The target was the plasmid stabilization system protein from the Terrabacteria group.

Target sequence: MTFQVEITPIAEAQIEQAYRWYRERNPEFADRWFRGLMNTIATLQEKPQRCALAVEHEIFPEEVRQLLYGKAKNVYRVLFAIRDDTVYVLYVRHSSQAPLTLNDVEELRGGI

Starting nanobody, numbered sequentially along the chain: EVQLVESGGGLVQAGGSLRLSCAASGFTISGANVYWYRQAPGKEREWVAAIYWDDGTEYADSVKGRFTISRDNSKNTVYLQMNSLKPEDTAVYYCNVLRKRRGGSRRFYWGQGTQVTVSS

Predicted structure:
């Protein structure tokens, strides 16, 4: 089964924040990082259930899975849910950030 | 509605050439990032080439020097010129864009693909 893949406004904002941080330091790397991230997210069109549940999956009312992107100190967790025929990328967080809590989720949703 | 239609695939002998087309409708290809991917049977879909909003291009190492991506804005079409084809290039080739939906989210749009078969 081939899935539709969508990026939510919250995830988009998180991607933009990371991109701006890289852009200020190394624009060429920032562009490559962004392109690689988009390519990796696009692979969720095929067999998204291959990805493990996120470490904080229990705080969500649905299964939330993670896809890792990057190397060494630049590893990101792409958190997504599968809903019918669509994968929704919900959050994109650096691997050094603590797992999401219910309070974090409420603050992120309220800030939109 | 955003749509992509790939064409130009076929059977070709190793060392041969093909040009694939990705015709877009529902948006203007000018200023868009457009990507080519391929998928061999039993394998994961892999990125092949990209043309960016500024006409910059990028290629996977496996195709560098053999494939060329280009854009024709008058035809709203992106091309993939494939030269010096090898049996390992055999795959279904897809083009792809990321575009905003009504409602704020962004969605990846894929064409249905075009088969490329390279015989040894």
């Amino acid at each position: 089964m081939t899935f539709q893949v969508e990026i939510t406004p919250i995830a988009e904002a998180q991607i933009e924040q990371a991109y701006r941080w890289y852009r200020e330091r190394n624009p060429e790397f920032a562009d490559r990082w962004f392109r690689g991230l988009m390519n990796t997210i696009a692979t969720l069109q095929e067999k998204p259930q291959r990805c493990a549940l996120a470490v904080e999956h229990e705080i969500f009312p649905e299964e939330v899975r993670q896809l890792l992107y990057g190397k060494a100190k630049n590893v990101y967790r792409v958190l997504f849910a599968i809903r019918d025929d669509t994968v929704y990328v919900l959050y994109v967080r650096h691997s050094s950030q603590a797992p999401l809590t219910l309070n974090d989720v409420e603050e992120l949703r309220g800030g939109i | 509605e955003v749509q992509l239609v790939e064409s130009g695939g076929g059977l070709v002998q190793a060392g041969g050439s093909l040009r694939l087309s990705c015709a877009a409708s529902g948006f203007t290809i000018s200023g868009a990032n457009v990507y080519w991917y391929r998928q061999a049977p039993g394998k994961e879909r892999e990125w092949v080439a990209a043309i960016y909003w500024d006409d910059g291009t990028e290629y996977a190492d496996s195709v560098k020097g053999r494939f060329t991506i280009s854009r024709d804005n008058s035809k709203n079409t992106v091309y993939l010129q494939m030269n010096s084809l090898k049996p390992e290039d055999t795959a279904v080739y897809y083009c792809n864009v990321l575009r905003k939906r009504r409602g704020g989210s962004r969605r990846f749009y894929w064409g249905q693909g075009t088969q490329v078969t390279v015989s040894s």

All structures and changes in binding described here were predicted by computation, and none was measured.

The first design combined Y52E+R106N. In the binder's CDR2, Y52 lay against target R35 and hydrogen-bonded to it. In CDR3, R106 made a backbone hydrogen bond with target I7, while its side chain rested on target E12 in a salt bridge. The calculation disfavored the pair relative to the starting nanobody and gave no reliable binding pose. Losing the charge opposite E12 may have contributed, but the effects of the two swaps could not be separated.

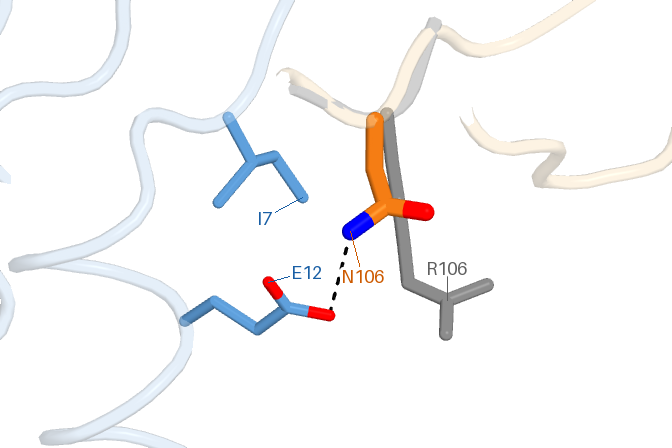
R106N is shown beside target I7 and E12, with the old side chain gray, the new one orange and the target's residues blue. Here and below, any dashes link polar atoms that lie close in one sampled model; some don't hold up in repeat predictions, and the text doesn't count them.

Y35I+G56I was also made from the starting nanobody. Y35 in CDR1 only grazed target N39, and G56 in CDR2 had no lasting contact. This design was expected to enhance affinity and became the running best. Neither isoleucine touched the target consistently, and binder W110 lost its hydrogen bond to target Q45, so the contacts did not explain the gain or assign it to either swap.

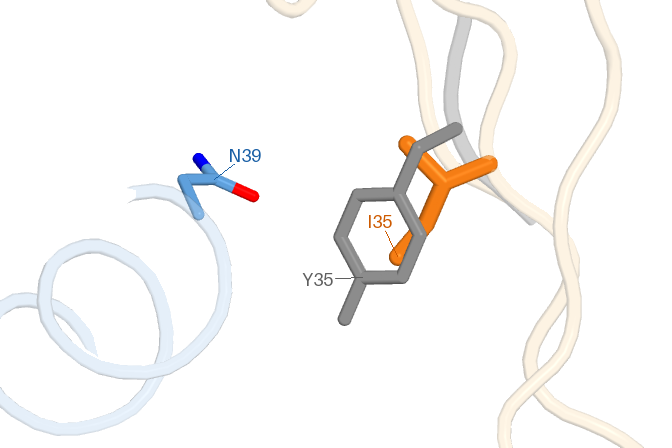
The Y35I swap is shown with target N39.

On that background, R106W replaced the binder arginine that paired with target E12. The swap was disfavored by the calculation and was not kept. Tryptophan preserved the backbone bond to target I7, lay against E12 and even hydrogen-bonded to it, but could not form a salt bridge. A neutral donor thus seemed an incomplete substitute for a positive charge beside this carboxylate.

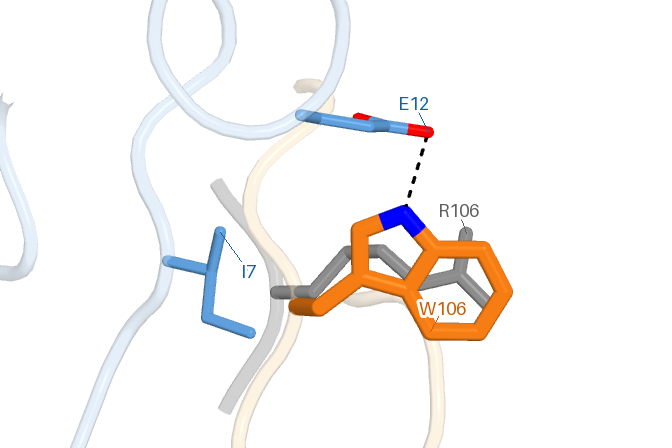
R106W is shown with target I7 and E12.

L98F enlarged a CDR3 leucine that lightly touched target I7 and M38. It was expected to reduce affinity sharply compared with the running best. No dependable pose emerged. Both side chains are hydrophobic, so the difficulty may have been one of fit, with too little room for a rigid ring.

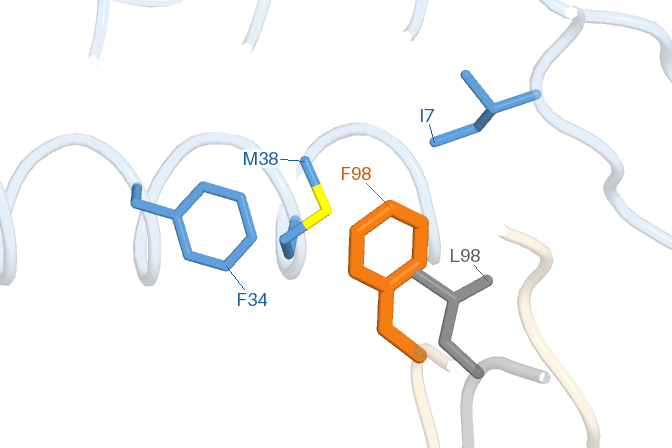
L98F is shown among target I7, F34 and M38.

Y52V+F108I altered two binder loops. In the running best, Y52 only brushed target R35, whereas F108 made a backbone hydrogen bond with target V5 and set its ring against V5, I7, I41 and A42. The calculation strongly disfavored this design and could not place it on the target with confidence. Isoleucine may have covered that nonpolar patch between strand and helix less well than a broad ring, although the swap at position 52 could also have been responsible.

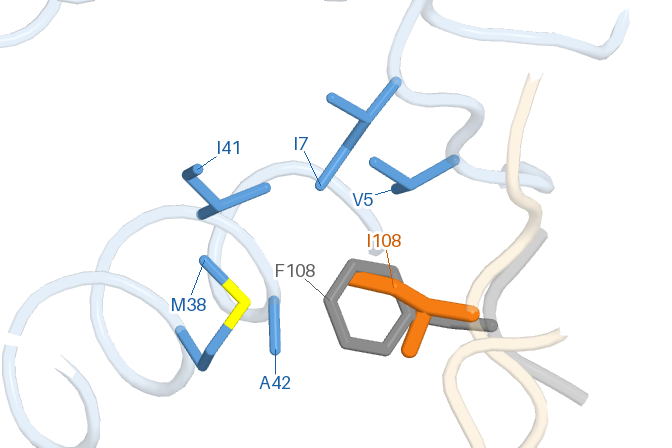
F108I is shown with target V5, I7, M38, I41 and A42.

In Y52Q+G104A, both original residues had marginal contacts, Y52 with target R35 and the CDR3 residue G104 with target P9 and E12. A large reduction in affinity was expected, and the bound arrangement was uncertain. Such light contacts did not account for the result. The tyrosine may have supported its loop, or the glycine may have allowed a backbone shape that alanine resists.

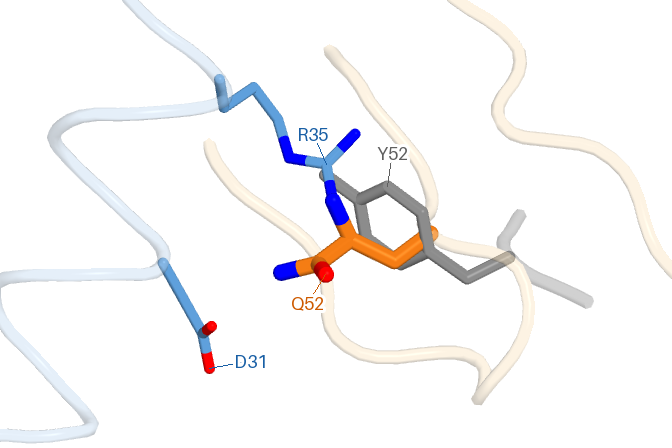
Y52Q is shown near target D31 and R35.

F108H changed only the binder ring that sat on target V5, I7, I41 and A42. This swap was heavily disfavored by the calculation, which found no trustworthy pose. Histidine is aromatic, but it is smaller than phenylalanine and its nitrogens need hydrogen-bonding partners when buried. The aliphatic side chains of this patch offered none, which probably made it a poor match.

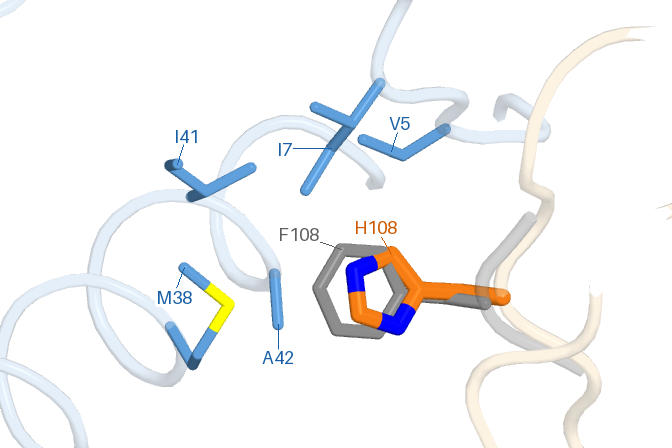
F108H is shown with target V5, I7, M38, I41 and A42, with the variant laid onto the earlier design's pose.

L98V+S105K lay entirely within CDR3, where L98 skimmed target I7 and M38 and S105 hydrogen-bonded to target E6. The pair was expected to reduce affinity greatly, and no convincing complex was obtained. Valine may have been too short for the nonpolar surface, or lysine too long to reproduce the serine's bond. Whichever mattered, adding a positive charge near a target glutamate did not suffice in this combination.

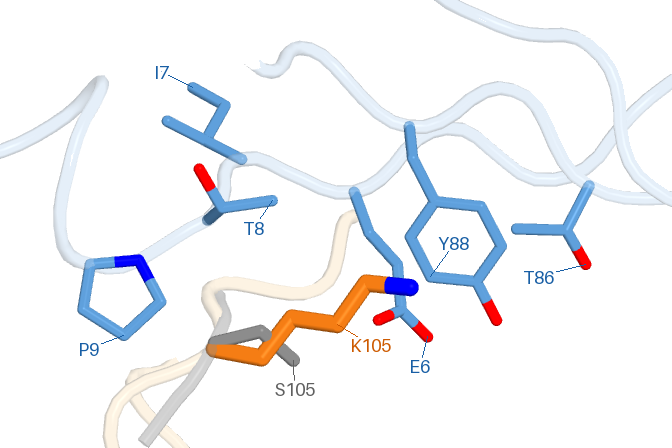
S105K is shown with target E6, I7, T8, P9, T86 and Y88, with the variant superimposed on the earlier design's pose.

G103S added a small polar side chain at a CDR3 position with no persistent target contact. The calculation neither favored nor disfavored it, and the running best kept its glycine. Serine also stayed clear of the target, and although binder F108 lost its contact with target A42, the loop appeared to accommodate the addition.

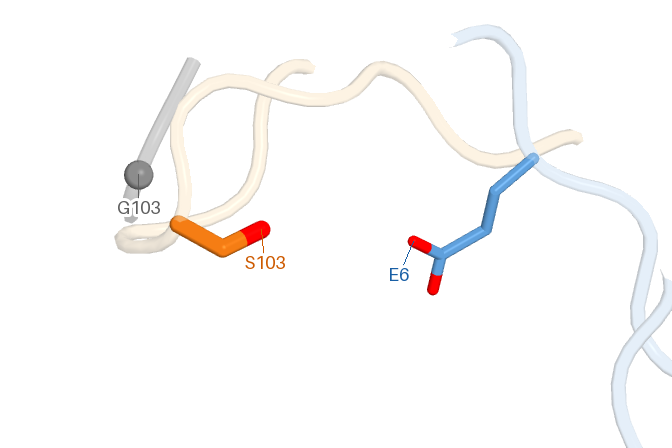
G103S is shown with target E6.

G103I placed a larger, branched side chain at the same noncontacting glycine. Here the expected loss of affinity was large, and the pose could not be established. Taken with the serine result, this suggested a limit on bulk or branching within the loop. A residue that does not touch the target can still influence how its neighbors are presented.

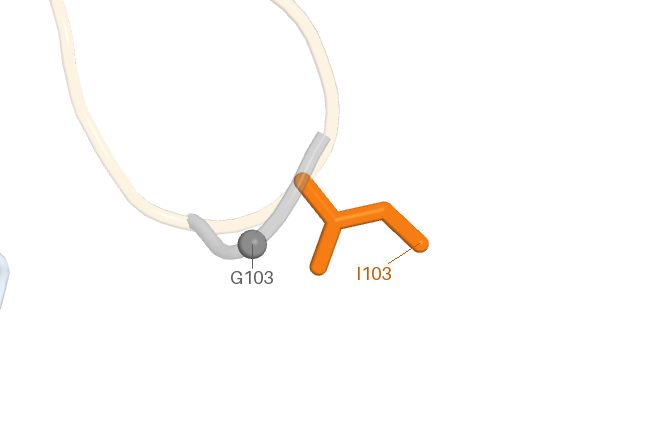
G103I is shown with no target residue close enough to be drawn.

Y52N changed, on its own, the CDR2 tyrosine that brushed target R35. It was disfavored relative to the running best. Asparagine made similarly faint contact with R35, and binder W110 regained its hydrogen bond to target Q45, so the contacts offered no clear reason. The result did show a computed preference for tyrosine over asparagine, consistent with the earlier paired swaps that had removed this ring.

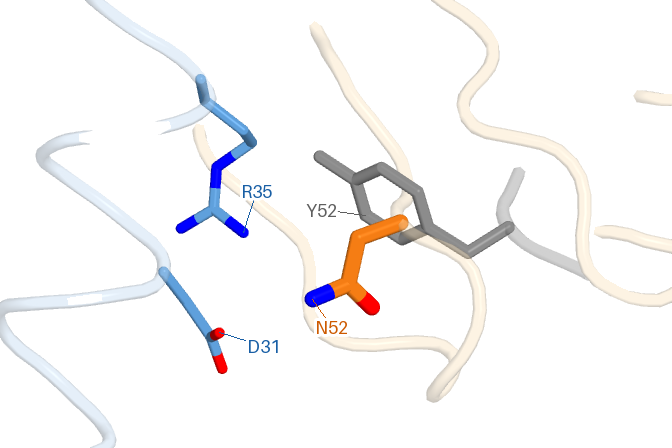
Y52N is shown beside target D31 and R35.

R106A cut back the binder side chain that lay along target E12 and formed a salt bridge with it. Affinity was expected to fall. Alanine retained the main-chain bond to target I7 and bonded to E12 through its own backbone, while binder K100 took up a salt bridge with E12. Farther away, binder Y37 lost its hydrogen bond to target N39, and binder E58 its salt bridge to target R35. The substitute charge pair apparently did not make up for the arginine and these wider losses.

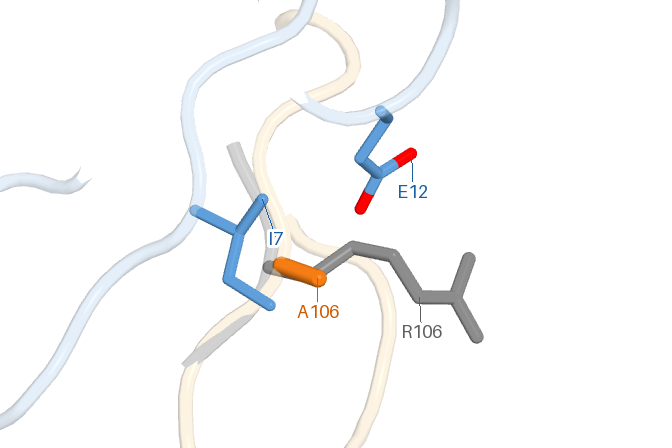
R106A is shown with target I7 and E12.

L98F+R106F introduced two rings into CDR3, replacing the leucine near target I7 and M38 and the arginine paired with target E12. The calculation strongly disfavored the design and left its pose unresolved. L98F alone had already been strongly disfavored, so this result said little about phenylalanine at position 106, except that it did not rescue the other swap.

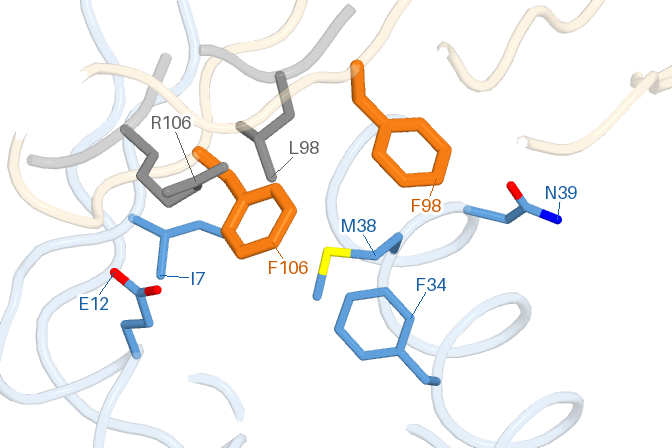
L98F+R106F is shown with target I7, E12, F34, M38 and N39.

R106Y exchanged the same partner of target E12 for a ring bearing a hydroxyl. It was expected to reduce affinity markedly, and no reliable binding geometry was found. Tryptophan, alanine and tyrosine had each fallen short of arginine, pointing to the missing charge as a shared cause. Why tyrosine fared worst of the three remained unclear.

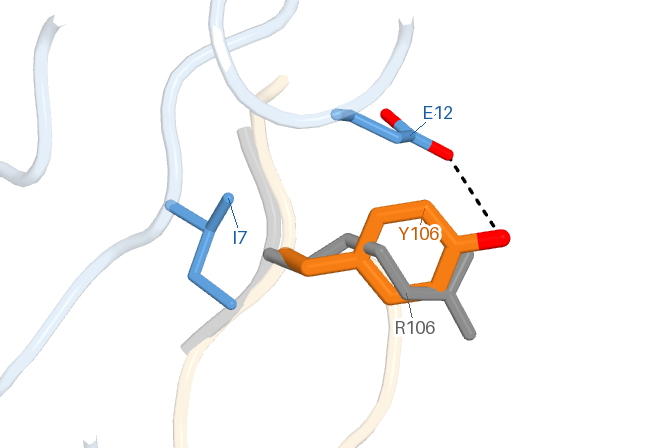
R106Y is shown next to target I7 and E12.

E58T replaced the CDR2 glutamate that formed a salt bridge with target R35. The swap was strongly disfavored by the calculation, with no credible pose to inspect. Threonine is shorter and uncharged, and the likely inference was that this running best relied on the charge pair to hold CDR2 against the target helix.

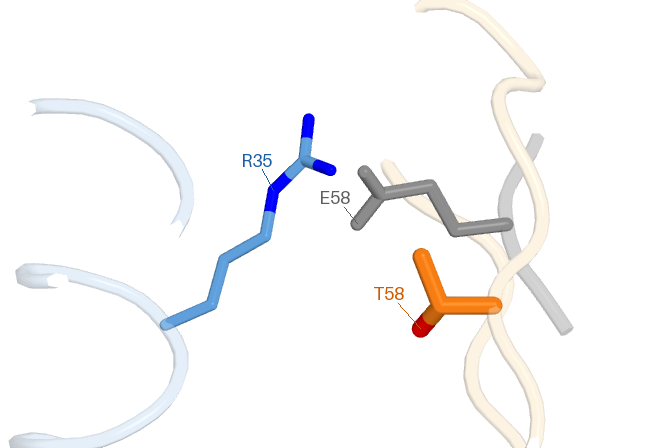
E58T is shown with target R35.

N33F put an aromatic ring in CDR1, where the asparagine had made no stable contact with the target. The calculation strongly favored it, and it joined Y35I+G56I in the running best. F33 settled against target M38 and N39. Binder W53 gained contact with target F34, and E44 in the binder framework formed a salt bridge with target K47. Binder W47 traded its packing against N39 for a hydrogen bond, while the bonds from binder Y37 to N39 and from binder E58 to target R35 disappeared. The ring probably covered nonpolar helix surface that asparagine had left unused, and the scattered changes suggested that the whole nanobody had adjusted its seating.

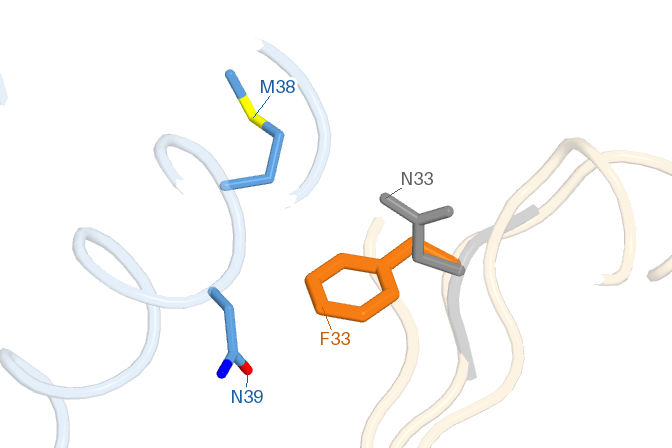
N33F is shown with target M38 and N39, with the old binder laid onto the new pose.

F108W was made in this new background, where binder F108 shared a backbone bond with target V5 and rested against V5, A42 and Q45. The swap was expected to reduce affinity and was set aside. Tryptophan kept those contacts, and binder R106 gained packing against target I7. However, binder F33 drew away from target N39, binder R107 no longer lay against target Q4, and binder S105 lost its hydrogen bond to target E6. The larger ring may have fitted only by disturbing other parts of the interface.

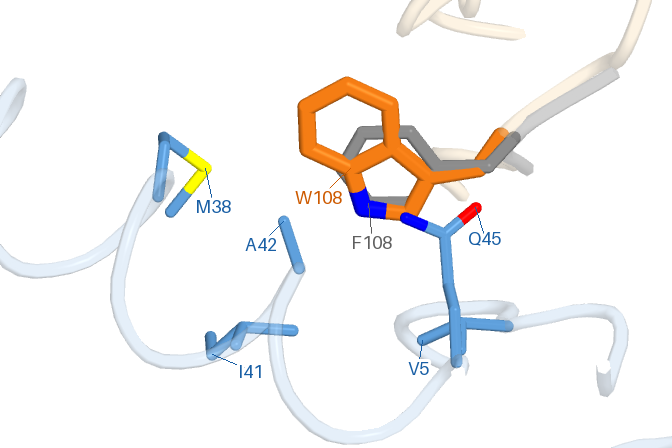
F108W is shown among target V5, M38, I41, A42 and Q45.

I35Y restored the original CDR1 tyrosine in place of an isoleucine that just reached target N39 and A42. Favored by the calculation, this design became the running best. Y35 hydrogen-bonded to N39, which lost its bond to binder W47 and its packing with binder F33. F33 now met target F34, binder W53 exchanged contact with target M38 for D31, and binder K100 formed a salt bridge with target E16. The tyrosine's reach and hydroxyl plausibly suited the amide of N39. Its earlier removal had come together with G56I and before N33F, so either that removal had never been helpful or the preference had changed with the surroundings.

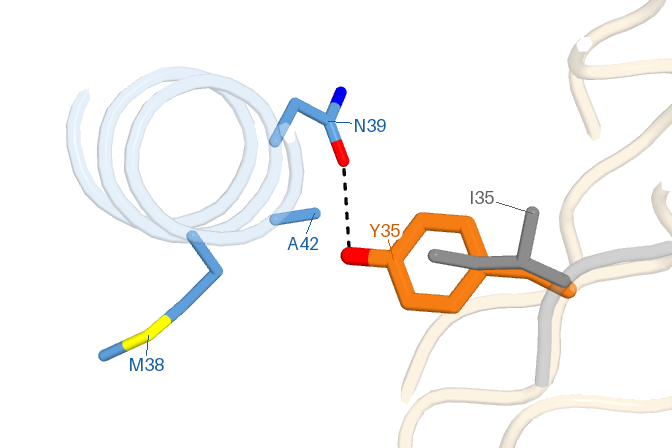
I35Y is shown with target M38, N39 and A42.

R107Y replaced a CDR3 arginine that hydrogen-bonded to target Q4 and lay against target E6 in a salt bridge. The calculation disfavored it, leaving the running best unchanged. Tyrosine still rested on E6 but made neither polar interaction. Binder S105 regained its bond to E6, and binder F33 gained contact with target R35 as binder I56 lost it. As at position 106, covering a glutamate seemed to be worth less than also pairing with its charge.

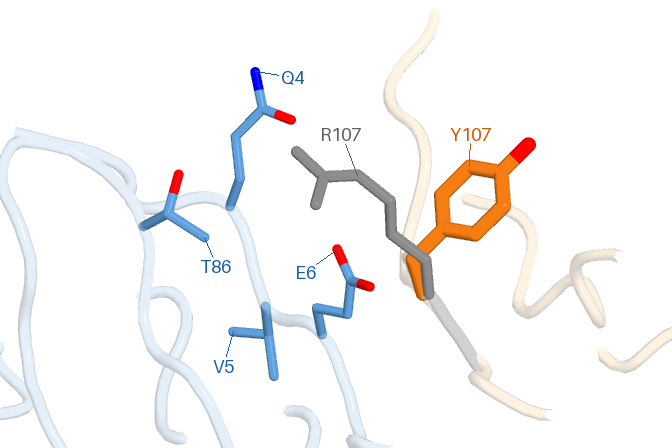
R107Y is shown with target Q4, V5, E6 and T86.

The best design overall carried N33F+G56I, position 35 having returned to tyrosine. It was strongly favored over the starting nanobody, and its interface was predicted with confidence.

Final sequence: EVQLVESGGGLVQAGGSLRLSCAASGFTISGAFVYWYRQAPGKEREWVAAIYWDDITEYADSVKGRFTISRDNSKNTVYLQMNSLKPEDTAVYYCNVLRKRRGGSRRFYWGQGTQVTVSS

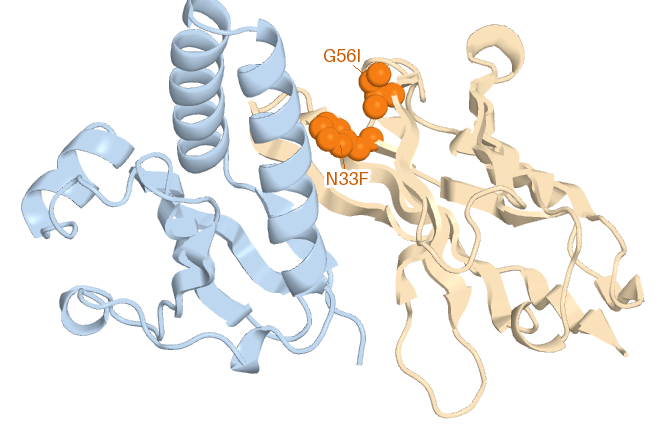
The whole final complex is shown with the target pale blue, the binder pale orange and the side chains that differ from the start as orange spheres.

Against this target, the predictions favored a CDR3 whose backbone paired with the target strand at V5 and I7 and whose positive side chains met the nearby glutamates. Binder R106 faced target E12 and binder R107 faced target E6, and every neutral replacement tried for them was disfavored. Binder R101 and K100 added salt bridges to E6 and E16, respectively, although neither was varied. At binder position 108, phenylalanine suited the patch around target V5, I41 and A42 better than the more polar histidine or the larger tryptophan.

Along the target helix, the predictions favored aromatic binder residues: F33 against target F34 and M38, Y35 bonding to target N39, and Y52 against target R35 and N39, with the unvaried W53 alongside. Binder I56 also came to rest on R35, but its contribution was never isolated. An acidic partner for R35 appeared useful, supplied by binder E58 early on and by binder D54 in the final complex. The changes to avoid, on these predictions, were removing the charges at binder positions 106 and 107, replacing F108 or Y52, enlarging L98 to phenylalanine, and putting a bulky branched side chain at G103.